Mutations in a nanobody designed against a bacterial STAS/SEC14 domain-containing protein

The nanobody covers a mostly helical surface of its target, a bacterial STAS/SEC14 domain-containing protein. Two stretches of the target chain form this surface, and both mix aromatic and aliphatic side chains with a few charged ones. All structures and outcomes described here come from computational prediction rather than measurement, so real binding may differ.

Target sequence: MIEMINIGLPDAIAYRIEGKITEKEMKTVLAIFRKKIKKNEKLIIYQEVVSIGGVEFNAMIEKWKFFLAFGLSHFSRIAVVTHKKWIHKLVDLEGKLFKSIEMRGFSKEEKDQAIEFLS

Starting nanobody sequence: QVQLQESGGGLVQAGGSLRLSCAASGSTFRPIGMGWYRQAPGKQREFVAISYLILKGYAGSVKGRFTISRDNAKNTVYLQMNSLEPEDTAVYYCNVLTPSGLYWGQGTQVTVSA

A model of the two together, with the target as the first chain:
């Protein structure tokens, strides 16, 4: 499940992930990303990750099509809020791979710091 | 620049196995994601397997029979294909997404005879 949330930053795209990600949910998030890109805006993203219960194959297709069309240059800052240590390690690895993107992990107690990082 | 070369295709009887390889050369191989696709004659290209970091997905028609993997030390992405059926006959393509861009292979033919 992906649920859109409000963090008080109108320039940011914010959502919570819990369990399985469906094609419909992926299309919704990617449509928001495309609207920002068409306005020549950078993607500033806030993610709360409670759990990842899998991703539908058609959702993975939609995400892959998005990357084929737009690449990675539109991403600016990504904050990932989670208590899962393995996700923090994943964010650290991704941050080293994507030097043009500022990616940081935060604990669930550090939501204010995550919002400040995106401000 | 990254260049991709598929190999491991060929002719196999139904029920057999093949392992496709997609070897990268050129720049440092740092894949964010990888995909395997196939195209049968007269048909549109279709997704077979997709991988994003630790996440993997497969088309329903190949789930349980095909496995996507990679070996970063060899700069190689793999598709293990087991229990092949004549309907799996196609040209198979790989592509990868890296921080430097999107790269496609040229394809390798897989033919499964009855």
């Amino acid at each position: 499940m992906i649920e859109m949330i409000n963090i008080g930053l109108p320039d940011a795209i914010a959502y919570r992930i819990e369990g399985k990600i469906t094609e419909k949910e992926m299309k919704t998030v990617l449509a928001i990303f495309r609207k920002k890109i068409k306005k020549n805006e950078k993607l500033i993203i806030y993610q709360e990750v409670v759990s990842i219960g899998g991703v539908e194959f058609n959702a993975m297709i939609e995400k892959w099509k998005f990357f084929l069309a737009f690449g990675l240059s539109h991403f600016s800052r990504i904050a990932v809020v989670t208590h899962k240590k393995w996700i923090h390690k994943l964010v650290d690895l991704e941050g080293k791979l994507f030097k043009s993107i500022e990616m940081r992990g935060f604990s669930k107690e550090e939501k204010d710091q995550a919002i400040e990082f995106l401000s | 620049q990254v260049q991709l070369q598929e190999s491991g295709g060929g002719l196999v009887q139904a029920g057999g196995s093949l392992r496709l390889s997609c070897a990268a050369s050129g720049s440092t191989f740092r894949p964010i994601g990888m995909g395997w696709y196939r195209q049968a004659p007269g048909k549109q290209r279709e997704f077979v397997a997709i991988s994003y970091l630790i996440l993997k997905g497969y088309a329903g028609s190949v789930k349980g029979r095909f496995t996507i993997s990679r070996d970063n030390a060899k700069n190689t992405v793999y598709l293990q294909m087991n229990s092949l059926e004549p309907e799996d006959t196609a040209v198979y393509y790989c592509n990868v997404l890296t921080p430097s861009g999107l790269y496609w292979g040229q394809g390798t033919q897989v033919t499964v005879s009855a």

Residues are numbered sequentially along each chain, not by an antibody scheme. Each variant is made from and compared with the reference, the best design up to that point, beginning with the starting nanobody. All mutations are in the binder.

Mutating Gly35 to Val in CDR1 gives a variant that ranks far better than the starting design. Glycine has no side chain and only grazes target Trp64, whereas valine rests against it. The added branched hydrocarbon probably fills a gap beside the large indole ring. This variant becomes the reference.

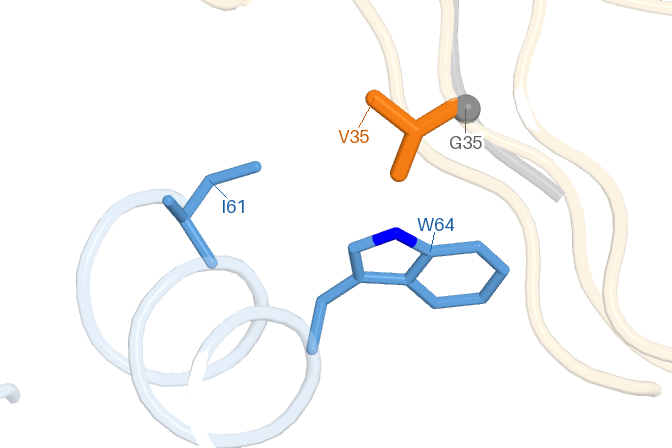
Binder Gly35 to Val beside target Ile61 and Trp64, with the old residue in gray, the new in orange and the target's residues in blue. Throughout, dashed lines are the polar contacts of just the one model drawn; only those that persist from model to model count as bonds in the text.

With Ala59 to Arg in CDR2, the design ranks about the same. Both residues lie against target Phe57, so the longer, charged side chain appears to add little to what the methyl group already provides. The reference keeps alanine.

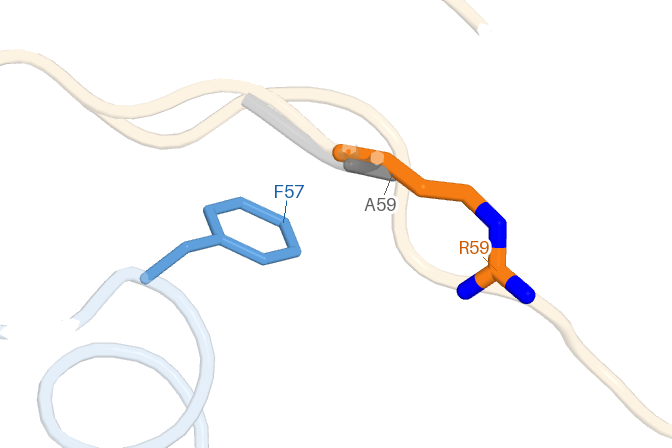
Binder Ala59 to Arg beside target Phe57.

Combining Phe29 to Ser in CDR1, Tyr58 to Arg in CDR2 and Leu102 to Phe in CDR3 leaves the ranking essentially unchanged. Position 29 has no consistent target contact in either form, and position 58 stays at the fringe of target Phe57. Phe102 covers target Trp64, Phe67 and Leu68, as leucine does. The combination is not adopted.

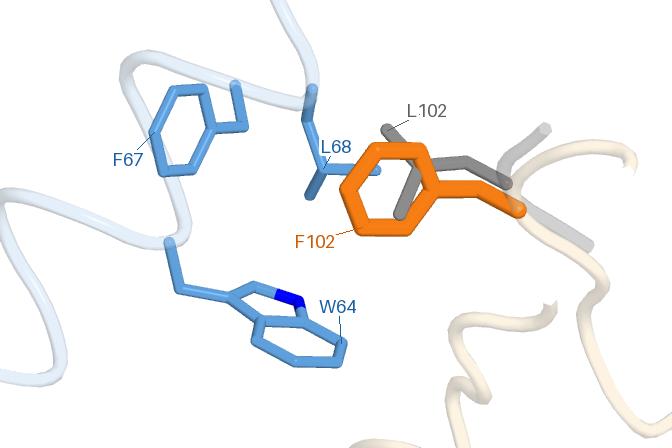
Binder Leu102 to Phe with target Trp64, Phe67 and Leu68.

Tyr58 to Arg on its own ranks far worse and is discarded. The tyrosine only brushes target Phe57, yet the arginine variant cannot be placed reliably on the target. The contacts explain neither this loss nor why the same mutation is tolerated in the preceding combination.

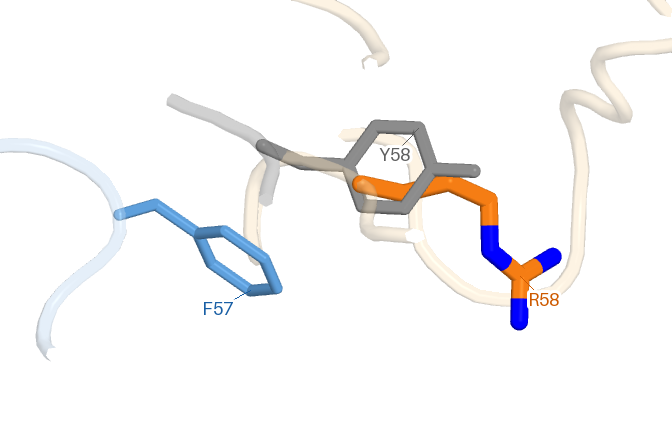
Binder Tyr58 to Arg near target Phe57.

Changing Ile54 to Phe in CDR2 makes no appreciable difference to the ranking. Isoleucine leans on target Trp86, while phenylalanine meets target Leu90 instead. This looks like an even trade of hydrophobic contacts, and the reference stays as it is.

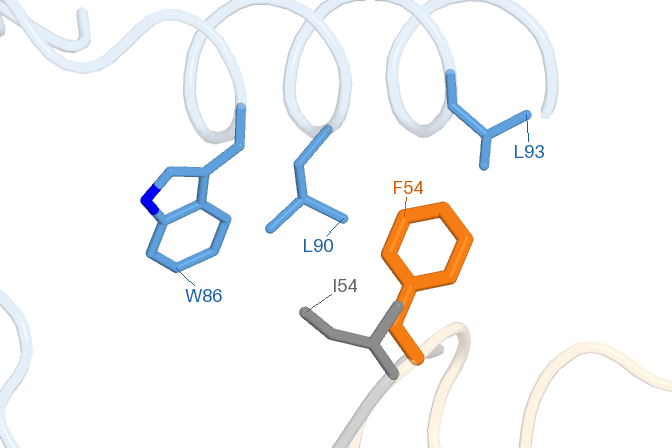
Binder Ile54 to Phe with target Trp86, Leu90 and Leu93.

At the neighboring CDR2 position, Leu53 to Thr ranks worse. Leucine lies along target Glu94, whereas the shorter threonine contacts target Leu90. A small side chain bearing a hydroxyl may cover this largely nonpolar helix face less well. Leucine is retained.

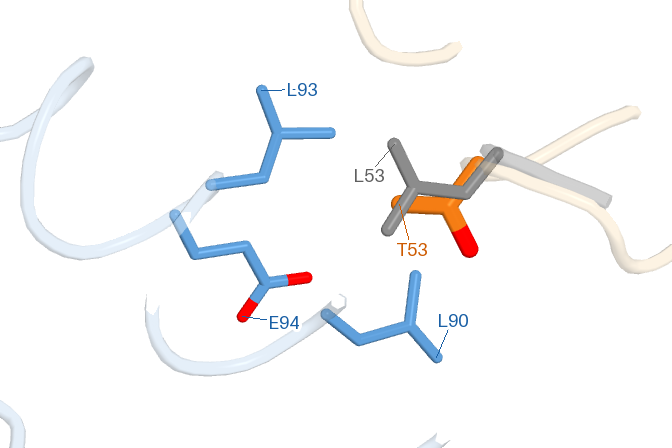
Binder Leu53 to Thr with target Leu90, Leu93 and Glu94.

The CDR2 charge reversal Lys56 to Glu ranks far worse and is not kept. Either residue makes only marginal contact with target Met60, but the nanobody shifts on the target in the variant. The change of charge may disturb the loop or its approach to the surface, although the local contact reveals no cause.

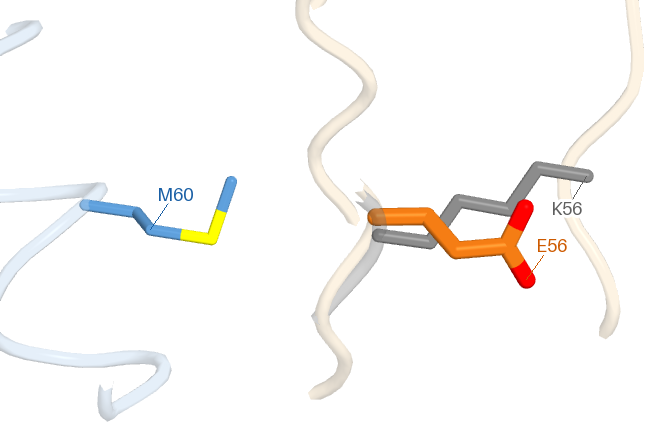
Binder Lys56 to Glu near target Met60.

A variant carrying Ile50 to Arg in CDR2 ranks far worse. Isoleucine nestles among target Phe57, Met60, Ile61 and Trp64, and with arginine the prediction finds no dependable arrangement of the complex. The likely reason is the cost of burying a long, charged side chain among hydrophobic neighbors. Ile50 stays.

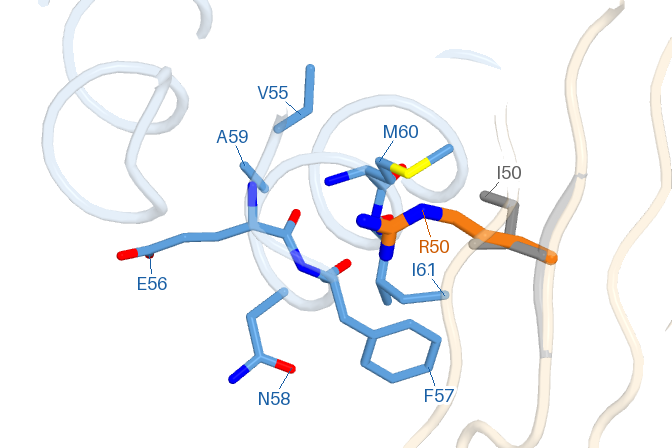
Binder Ile50 to Arg, overlaid on the reference pose, with the target segment that includes Phe57, Met60 and Ile61.

Together, Ile54 to Phe, Ala59 to Arg and Leu102 to Phe rank better. Phe54 now spans target Trp86 and Leu90, where isoleucine reaches only Trp86. Arg59 keeps the contact with target Phe57, and Phe102 keeps those with target Trp64, Phe67 and Leu68, while binder Leu53 loses its contact with target Glu94. The larger side chains may cover the hydrophobic surface more fully. Each mutation has already appeared in a neutral variant, however, so none can be credited alone. All three join Val35 in the new reference.

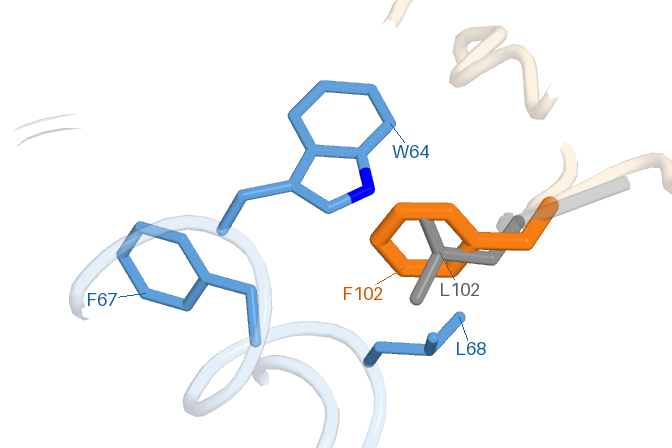
Binder Leu102 to Phe, one of the three mutations, with target Trp64, Phe67 and Leu68.

Arg59 to Lys ranks about level with this reference. Lysine preserves both the positive charge and the contact with target Phe57, which suggests that the guanidinium group has no special role here. Arginine is carried forward.

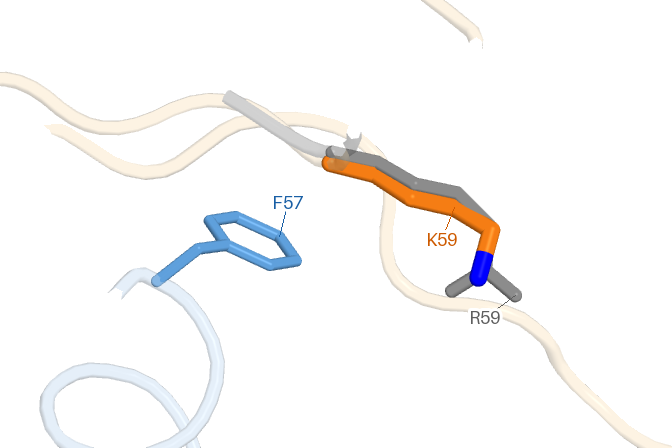
Binder Arg59 to Lys beside target Phe57.

The CDR2 mutation Gly57 to Asp makes the design rank far worse. The binder's glycine lightly touches target Phe57 and Met60, while aspartate presses against the Phe57 ring. Closer contact here puts a carboxylate on a nonpolar surface, which is probably unfavorable, and the loop may also need the backbone freedom of glycine. The mutation is dropped.

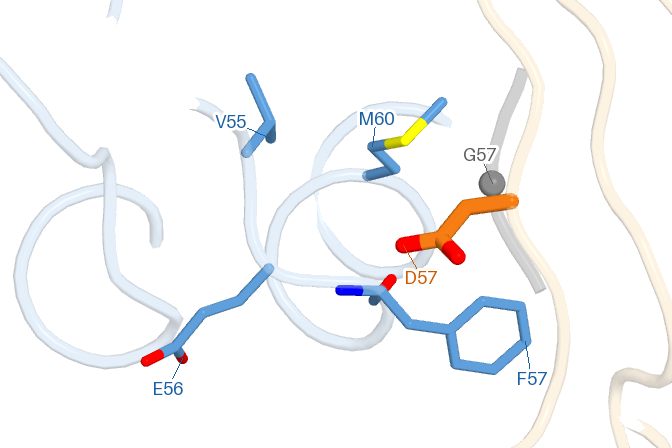
Binder Gly57 to Asp with target Val55, Glu56, Phe57 and Met60.

When Leu53 to Tyr, Tyr58 to Phe and Arg59 to Phe are combined in CDR2, the design ranks worse. Tyr53 keeps leucine's contact with target Leu90, extends to Leu93 and Glu94, and forms a hydrogen bond with that glutamate. Positions 58 and 59 meet target Phe57 much as before. Elsewhere, binder Pro99 gains contact with target Leu97, but binder Phe47 parts from target Phe57 and binder Tyr52 no longer rests on target Glu94. These losses may outweigh the gains, and the reference is unchanged.

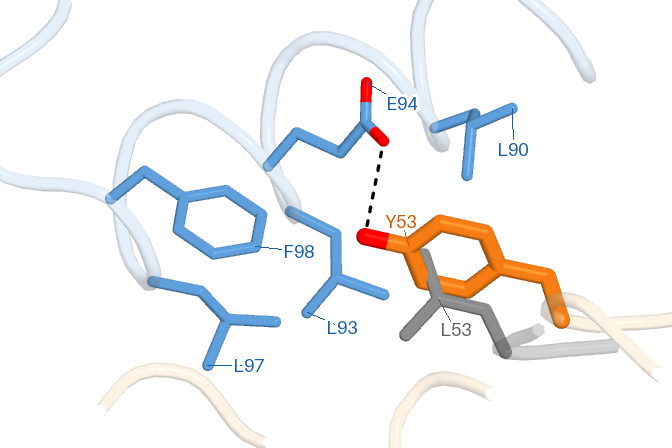
Binder Leu53 to Tyr with target Leu90, Leu93, Glu94, Leu97 and Phe98.

The set of Val35 to Gly, Lys56 to Thr and Phe102 to Asp ranks far worse, and the complex is no longer reliably predicted. It removes the valine from target Trp64, alters a residue at the edge of target Met60, and puts a carboxylate in place of the ring covering target Trp64, Phe67 and Leu68. Lost hydrophobic cover around Trp64 is a plausible cause, consistent with the earlier comparison at position 35. None of these mutations is kept.

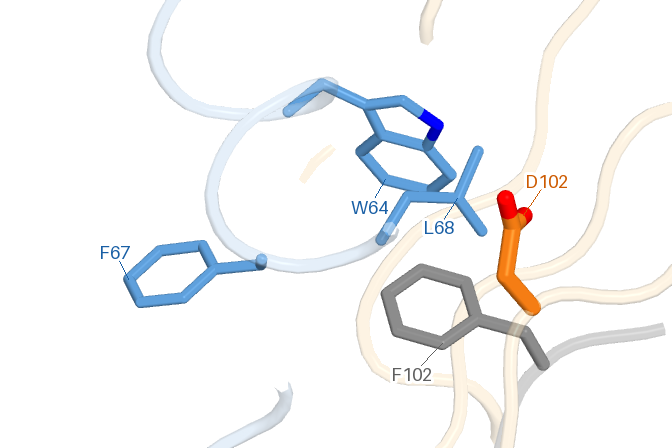
Binder Phe102 to Asp, overlaid on the reference pose, with target Trp64, Phe67 and Leu68.

Ile50 to Leu and Arg59 to Tyr, accompanied by Val96 to Arg in CDR3, rank worse. Leu50 still meets target Met60, Ile61 and Trp64 but loses Phe57. Tyr59 maintains its position's contact with target Phe57, and position 96 remains peripheral to target Trp64. Either the altered branching at 50 or the new charge at 96 could contribute, but the variant does not separate its mutations. It is set aside.

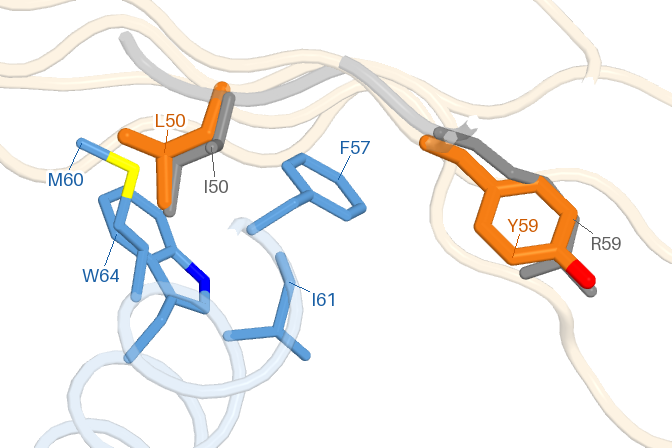
Binder Ile50 to Leu and Arg59 to Tyr with target Phe57, Met60, Ile61 and Trp64.

With Ile32 to Leu in CDR1, Tyr58 to Asn and Phe102 to Ala, the design ranks far worse. Leu32 holds the same target partners, Leu97 and Phe98, and position 58 still skims target Phe57. Ala102 loses target Trp64 and Phe67 and scarcely reaches Leu68. Binder Leu53 also replaces Tyr52 against target Glu94, and binder Pro99 meets target Leu97. Removal of the ring at 102 is the most evident explanation, though it is not isolated. The reference stands.

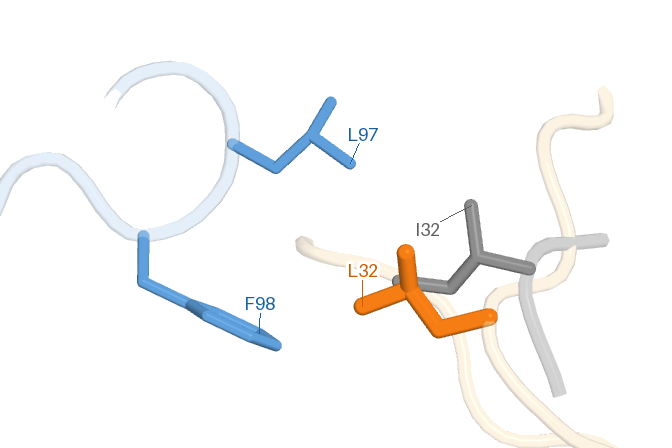
Binder Ile32 to Leu with target Leu97 and Phe98.

The single mutation Phe102 to Glu ranks far worse. Phenylalanine sits against target Trp64, Phe67 and Leu68, whereas glutamate leaves the nanobody's placement uncertain. This result supports the inference that the patch favors a hydrophobic partner and accommodates a negative charge poorly. Phe102 is retained.

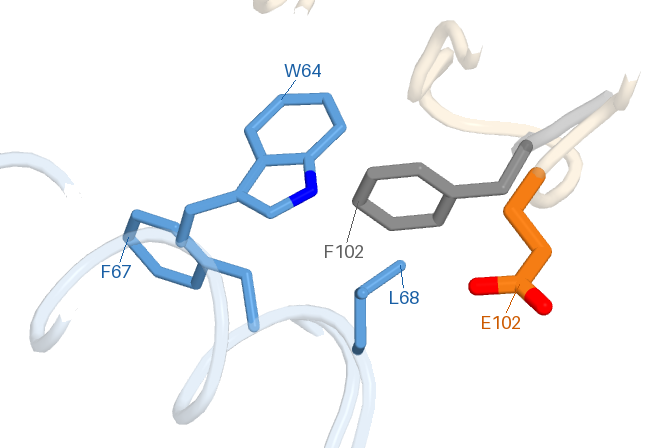
Binder Phe102 to Glu with target Trp64, Phe67 and Leu68.

Joining Leu53 to Tyr with the CDR3 mutations Leu97 to Phe and Phe102 to Met produces a variant that ranks far worse. Tyr53 reaches beyond target Leu90 to target Leu93, Glu94 and Leu97. Binder position 97 leaves target Trp64 for Lys65, Leu68 and Phe98. Met102 gives up target Trp64, Phe67 and Leu68 for glancing contacts with Lys65, Phe66 and Ala69. Both CDR3 residues remain hydrophobic yet abandon Trp64, which may account for the decline. The variant is not carried forward.

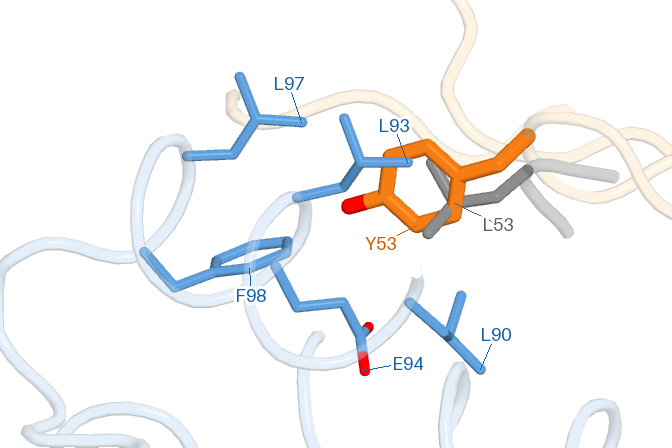
Binder Leu53 to Tyr alongside target Leu90, Leu93, Glu94, Leu97 and Phe98.

Leu55 to Tyr and Gly57 to Arg in CDR2, together with Asn95 to Leu in CDR3, rank far worse and yield no trustworthy complex. In the reference, binder Leu55 lightly touches target Met60 and Trp86, and binder Gly57 grazes target Phe57 and Met60. Binder Asn95 lies against target Trp64 and hydrogen-bonds to it. A leucine side chain cannot form such a bond, and the bulkier CDR2 residues may crowd their loop, but these possible causes are not separated. The reference is kept.

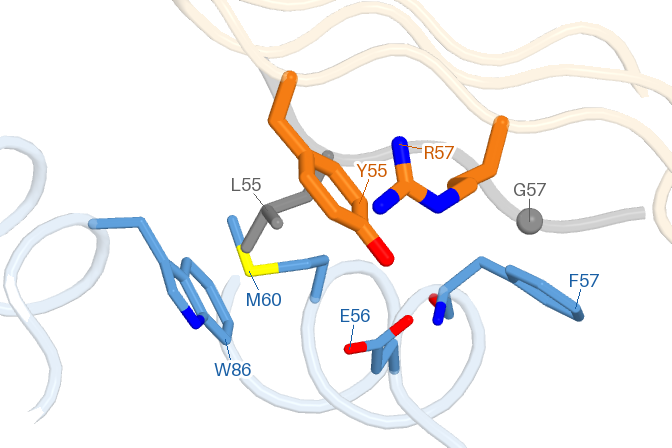
Binder Leu55 to Tyr and Gly57 to Arg with target Glu56, Phe57, Met60 and Trp86.

The best design overall carries Gly35 to Val, Ile54 to Phe, Ala59 to Arg and Leu102 to Phe. It ranks far better than the starting nanobody, and its interface is predicted with confidence.

Final nanobody sequence: QVQLQESGGGLVQAGGSLRLSCAASGSTFRPIGMVWYRQAPGKQREFVAISYLFLKGYRGSVKGRFTISRDNAKNTVYLQMNSLEPEDTAVYYCNVLTPSGFYWGQGTQVTVSA

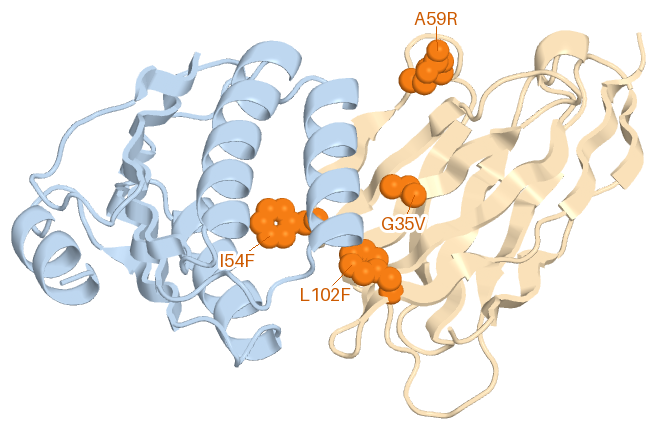
The whole final complex, with the target in pale blue, the binder in pale orange and the side chains that differ from the start as orange spheres.

For this target, the predictions favor close, mostly hydrophobic cover of Trp64. Binder Val35, Ile50, Leu97 and Phe102 surround it, and Asn95 adds a hydrogen bond. Valine in place of glycine at 35 is the only gain traced to a single mutation. Position 50 is best served by isoleucine among the residues tried, reaching target Phe57, Met60 and Ile61 as well. Position 102 suits a bulky nonpolar residue, phenylalanine or leucine, that also covers target Phe67 and Leu68. In the binder's framework, Phe47 rests on target Phe57, Ile61 and Lys65, and Trp104 on target Leu68.

On the second stretch of the target, the favored design places binder Leu53 and Phe54 against target Leu90, with Phe54 also on Trp86. Binder Ile32 covers target Leu97 and Phe98, while binder Tyr52 meets target Phe98 and hydrogen-bonds to Glu94. Beside target Phe57, binder position 59 is permissive, with little to choose between alanine, arginine and lysine.

The predictions disfavor charged residues at the hydrophobic positions 50 and 102, and threonine at 53. They also favor keeping binder Lys56, Gly57 and Tyr58, where single mutations that alter charge rank far worse even though the original residues hardly touch the target. Added contacts are not enough in themselves, particularly when they come with the loss of existing ones around target Trp64 or Phe57.